Tuning an antibody against a Fic family protein

The target is a Fic family protein from Gammaproteobacteria, possibly a single domain of it. The site is a helix bearing two arginines, together with nearby loops and parts of another helix and a strand.

Target sequence: MLKAKFWRRIDQTQLTKKQAKVLNRMLDGDFEQGINSSQYQKVAEVSRPTATRHLAHLVELGCLKSTGAGGRSTRYILNYI

Starting antibody Fv, heavy and light variable domains: VH: QVQLKESGPGLVAPSQSLSITCTVSGFSLTGYEVHWVRQPPGKGLEWLGIIYPDGEKSYDSALMSRLSISKDNSKSQVFLKMNSLQSTDTAMYYCASKSYLLSYYTVYWGQGTLVTVSA VL: DVLMTQTPLSLPVSLGDQASISCRSSQIPEYEDDKDFFEWYLQKPGQSPKLLIYKVSNRASGVPDRFSGSGSGTDFTLKISGVEAEDLGVYYCFQEFSNSGTFGGGTQLEIK

Numbering runs sequentially along each chain. Antibody residues are marked heavy or light, and all others belong to the target. Every structure and binding effect here is computed, not measured. Each variant is built on the working design, the best one so far, and compared with it.

The first edit is Y to V at position 52 in heavy CDR2, where the tyrosine rests against R48 and T52. The variant's predicted binding underperforms the starting design's. No reliable pose emerges, but valine is plausibly too short to cover the same surface.

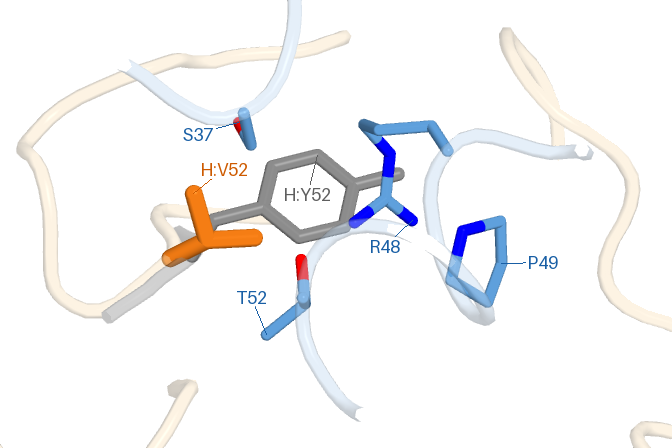
Heavy Y to V at position 52 near S37, R48, P49 and T52, with the old side chain gray, the new one orange and target residues blue. The close-ups each come from a single predicted structure, whose polar contacts are dashed; the text goes by what most predictions agree on, which may be fewer bonds.

Next comes F to L at position 97 in light CDR3, where the phenylalanine only grazes P49. This leaves the antibody a much weaker predicted binder, with an uncertain pose. So faint a contact hardly explains the loss; the ring may instead support its own loop.

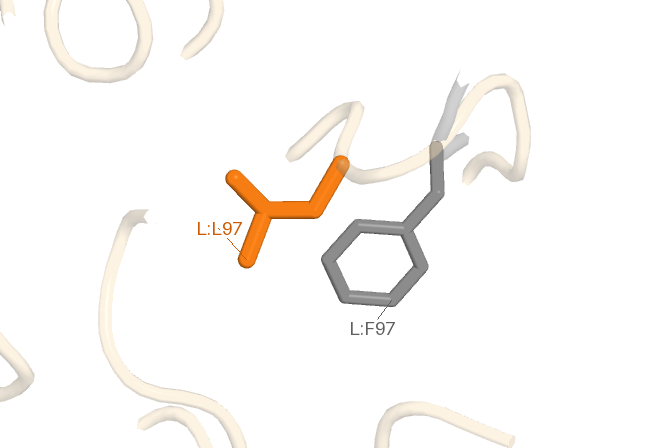
Light F to L at position 97, with no target residue close enough to draw.

Its neighbor, light S98, hydrogen bonds to Q41 and the backbone of R48. The edit S to A at position 98 hurts predicted binding badly. The complex cannot be modelled reliably, but alanine lacks the hydroxyl, which suggests that this small polar group is an anchor.

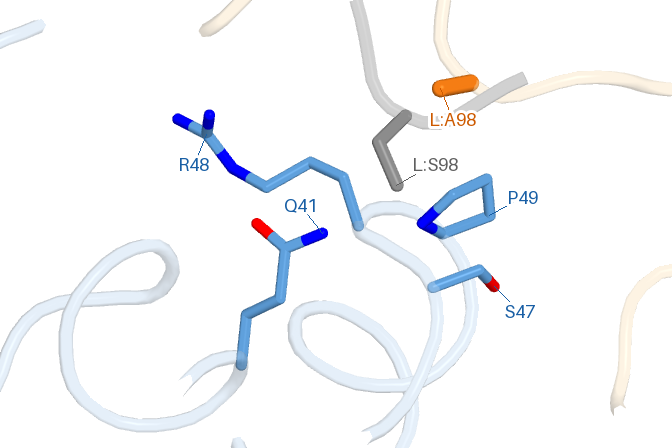
Light S to A at position 98, beside Q41, S47, R48 and P49.

In light CDR1, the edit D to Y at position 34 replaces an aspartate that just brushes S47. The variant is predicted to bind far more loosely and has no dependable pose. Added bulk or lost charge may disturb the loop.

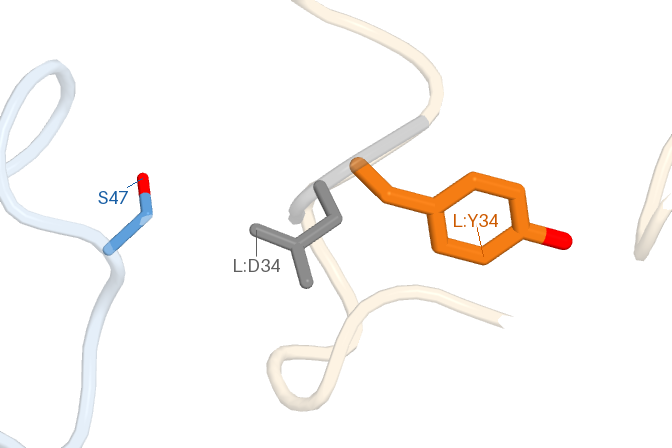
Light D to Y at position 34, beside S47.

Heavy CDR3 takes the edit S to Y at position 99, where the serine makes no lasting target contact. This variant's predicted binding outperforms the working design's, so the edit is carried forward. The tyrosine makes no lasting contact either, leaving the gain unexplained, though it might steady the loop.

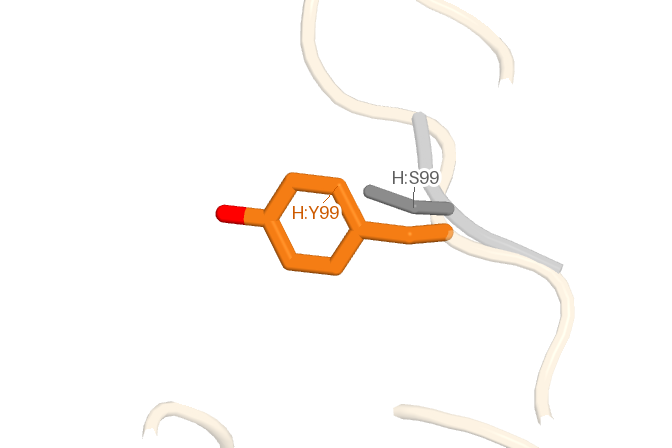
Heavy S to Y at position 99, with no target residue close enough to draw.

Light F37, in CDR1, lies against P49, T50 and R53. The edit F to Q at position 37 leaves a weaker predicted binder. Glutamine hydrogen bonds to R53 but gives up the ring's packing. Light D33 also loses its bonds to S47, and heavy K98 comes near the like-charged R53. One polar bond seems a poor exchange for a broad nonpolar face.

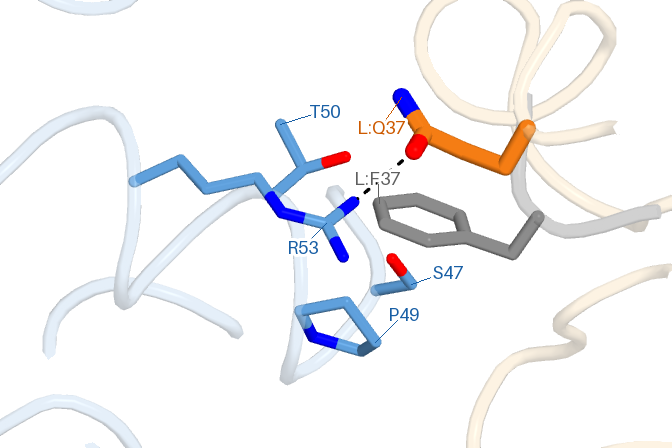
Light F to Q at position 37, among S47, P49, T50 and R53.

Heavy Y100, in CDR3, also leans on R53. The edit Y to T at position 100 neither helps nor hurts predicted binding and is set aside. Threonine still touches R53 and adds a hydrogen bond to it, perhaps making up for its smaller surface.

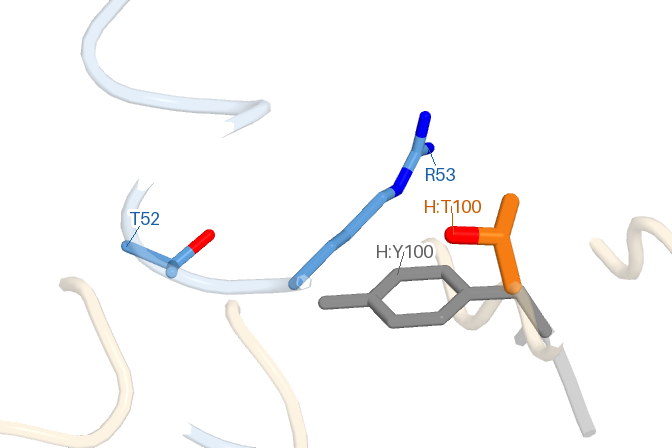
Heavy Y to T at position 100, near T52 and R53.

The same heavy tyrosine against R53 next takes the edit Y to F at position 100. In the prediction, the variant is probably indistinguishable from the working design, which stays. Phenylalanine keeps the contact. All three side chains reach R53, and that seems to matter more than a ring or a hydroxyl.

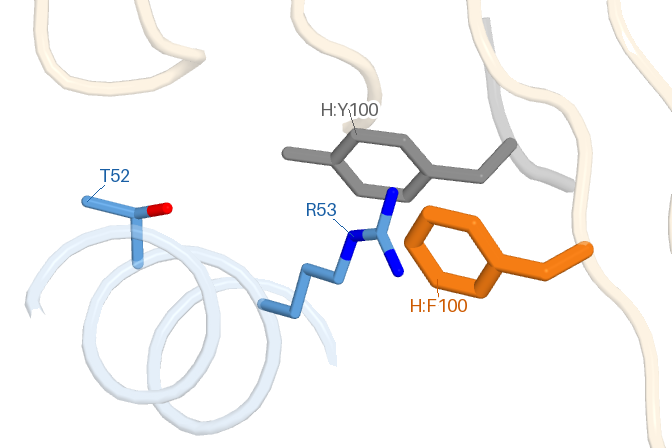
Heavy Y to F at position 100, near T52 and R53.

Further along heavy CDR3, the edit L to F at position 102 replaces a leucine with no persistent target contact. Predicted binding parallels the working design's, and leucine stays. The ring only skims E60, probably too lightly to matter.

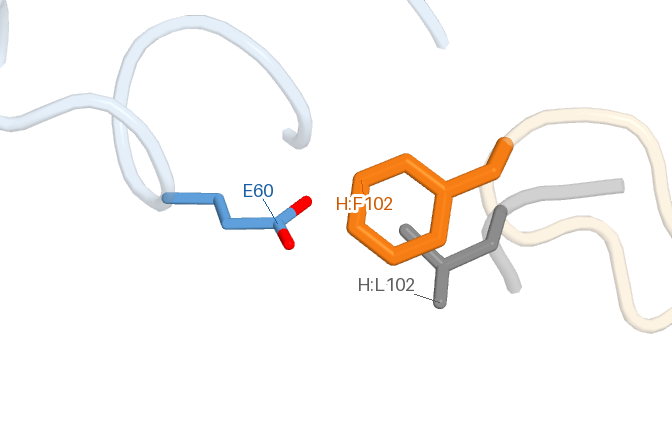
Heavy L to F at position 102, near E60.

Heavy Y52, resting on R48 and T52, now takes the edit Y to L at position 52. This leaves a much weaker predicted binder, without a trustworthy pose. Leucine is larger than valine yet is no substitute either, suggesting a need for a flat aromatic ring beyond simple hydrophobicity.

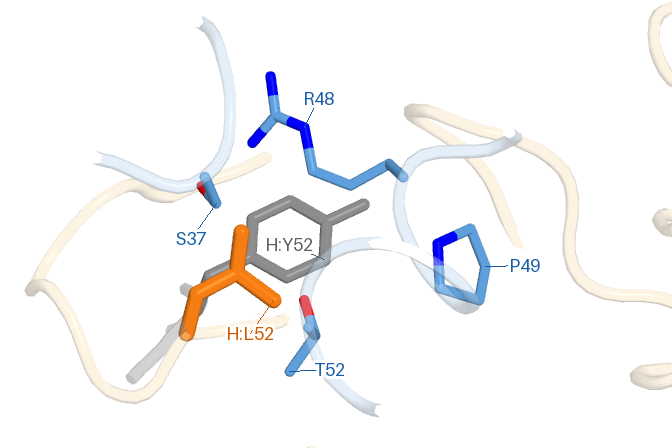
Heavy Y to L at position 52, near S37, R48, P49 and T52.

Light Y31, in CDR1, covers the target loop at E45, V46 and S47. The edit Y to H at position 31 hurts predicted binding. Histidine keeps V46 and S47 but loses E45, while light D33 loses its V46 contact and its bonds to S47. Despite new heavy chain contacts, the smaller ring appears to seat this loop less well.

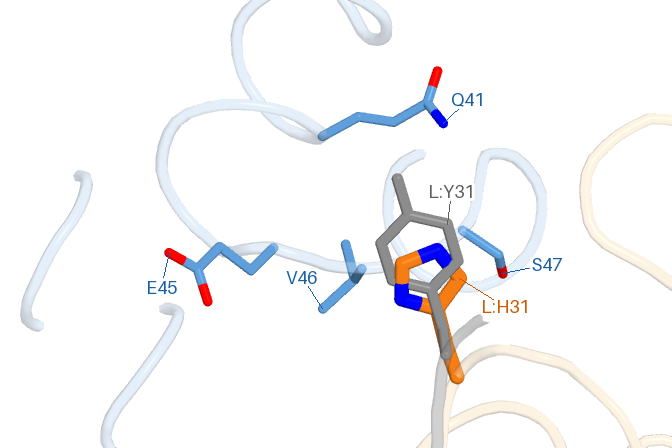
Light Y to H at position 31, beside Q41, E45, V46 and S47.

In heavy CDR2, the edit S to M at position 58 replaces a serine that scarcely reaches R48. The variant is predicted to bind about as tightly and is not kept. Methionine finds no stable contact. Heavy D54 trades its bonds to S37 for another to T74, apparently at little cost.

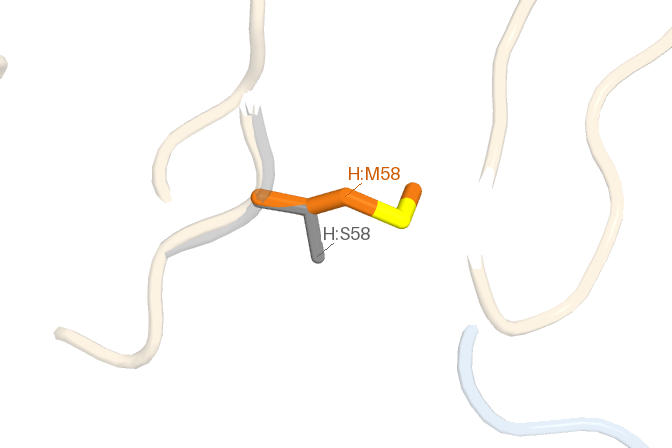
Heavy S to M at position 58, with the old antibody laid onto the new pose and no target residue close enough to draw.

Heavy D54 itself, in the working design, hydrogen bonds to S37 and meets T74 through packing and a backbone bond. With the edit D to N at position 54, predicted binding far outperforms the working design's, and the edit is carried forward. Asparagine still touches T74, but now bonds to Y76 and pairs backbone to backbone with G71. Heavy E56 takes over bonding to S37, and heavy Y52 gains P49. A neutral amide, which can donate as well as accept hydrogen bonds, may let the loop settle into a better position.

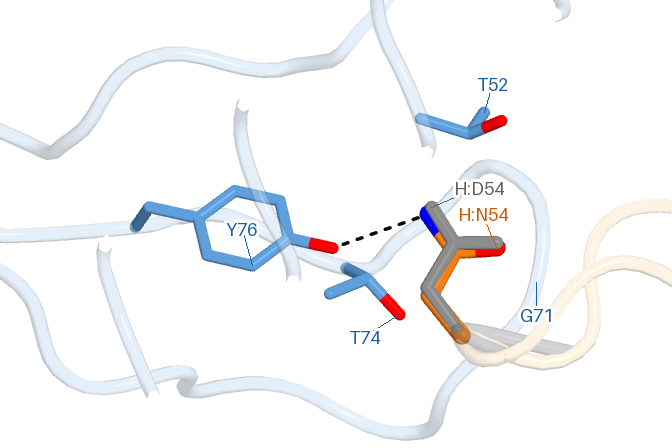
Heavy D to N at position 54 near T52, G71, T74 and Y76, with the old antibody laid onto the new pose.

Light D33, in CDR1, nestles against V46, S47 and T50, hydrogen bonding to the last two and to the S47 backbone. The edit D to E at position 33 leaves a much weaker predicted binder. Glutamate still touches T50 but forms a salt bridge with K18, leaving light D34 to bond with S47 and T50. Heavy N54 loses Y76 as well. The charge is unchanged, so one extra carbon probably spoils a precise fit at the start of the target helix.

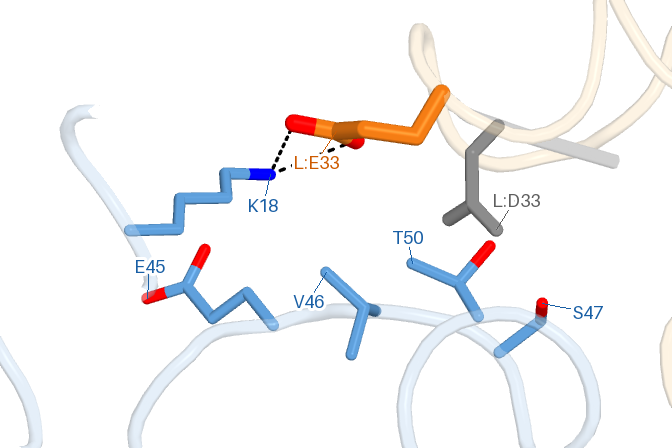
Light D to E at position 33, with K18, E45, V46, S47 and T50.

Three edits now come together: heavy P to V at position 53, heavy K to D at position 57, and light E to Q at position 96. The proline has no regular contact by this stage, the lysine's backbone bonds to R48, and the glutamate touches P49. The combination helps predicted binding, and all three are carried forward. Valine brushes T52 and A56, aspartate forms a salt bridge with R72, and glutamine stays on P49, though light N99 loses its bond to R48. Reversing a positive charge near arginines makes chemical sense, but no edit can be credited alone.

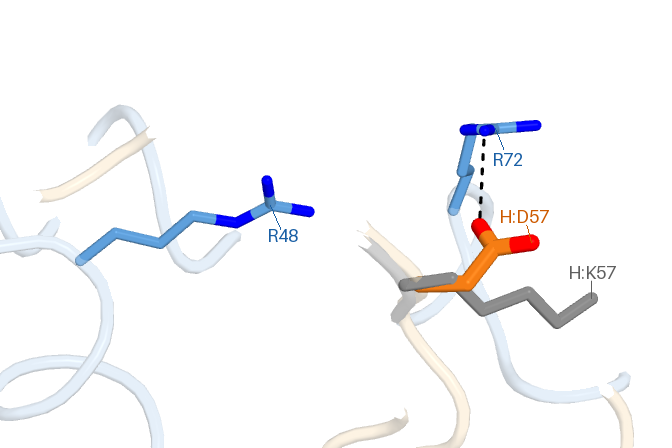
Heavy K to D at position 57, with R48 and R72.

Another variant combines three heavy edits: Y to F at position 52, E to M at position 56, and Y to F at position 100. Heavy Y52 touches R48, P49 and T52, heavy E56 bonds to S37 and forms a salt bridge with R48, and heavy Y100 leans on R53. Predicted binding is probably indistinguishable from the working design's, so none is kept. Heavy F52 retains P49 and T52, heavy M56 lies along R48, G71 and R72, and heavy F100 touches R53 and A56. New packing may offset the lost polar bonds, although the separate effects are unknown.

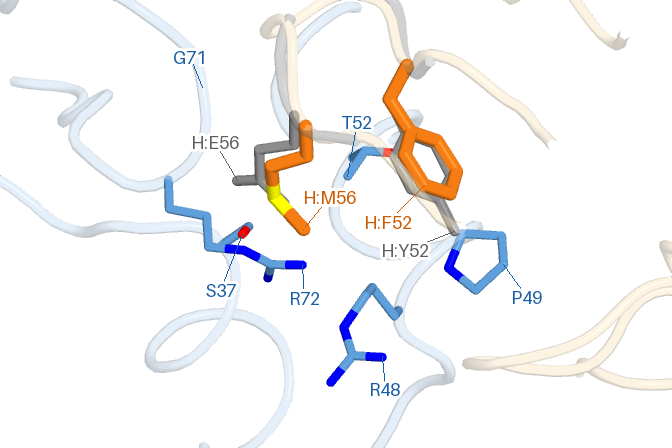
Heavy E to M at position 56 and Y to F at position 52, among S37, R48, P49, T52, G71 and R72.

The best design overall carries heavy V53, N54, D57 and Y99, plus light Q96. It is predicted to bind far better than the start, with a confidently modelled interface.

Final sequences: VH: QVQLKESGPGLVAPSQSLSITCTVSGFSLTGYEVHWVRQPPGKGLEWLGIIYVNGEDSYDSALMSRLSISKDNSKSQVFLKMNSLQSTDTAMYYCASKYYLLSYYTVYWGQGTLVTVSA VL: DVLMTQTPLSLPVSLGDQASISCRSSQIPEYEDDKDFFEWYLQKPGQSPKLLIYKVSNRASGVPDRFSGSGSGTDFTLKISGVEAEDLGVYYCFQQFSNSGTFGGGTQLEIK

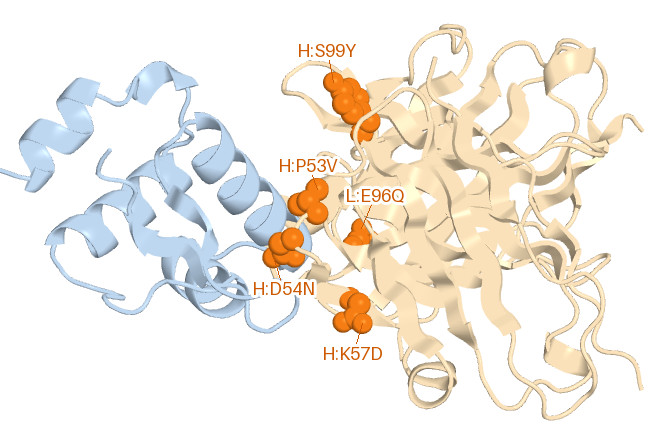
The whole final complex, with the target pale blue, the antibody pale orange and the side chains that differ from the start as orange spheres.

For this target, the predictions favor aromatic cover over the helix from R48 to R53 and the loop before it, supplied by heavy Y52, light F37 and light Y31. They also favor short, exactly placed polar groups: light D33 at S47 and T50, light S98 at Q41 and R48, and neutral heavy N54 at G71 and Y76. Acidic heavy E33, E56 and D57 meet R53, R48 and R72 respectively, though none of these salt bridges is tested alone. Heavy Y99 and light F97 are preferred despite little or no target contact, while heavy positions 58, 100 and 102 tolerate the changes tried. The predictions argue against swapping the key rings for smaller or aliphatic side chains, lengthening light D33, removing the hydroxyl of light S98, or putting a bulky ring at light position 34.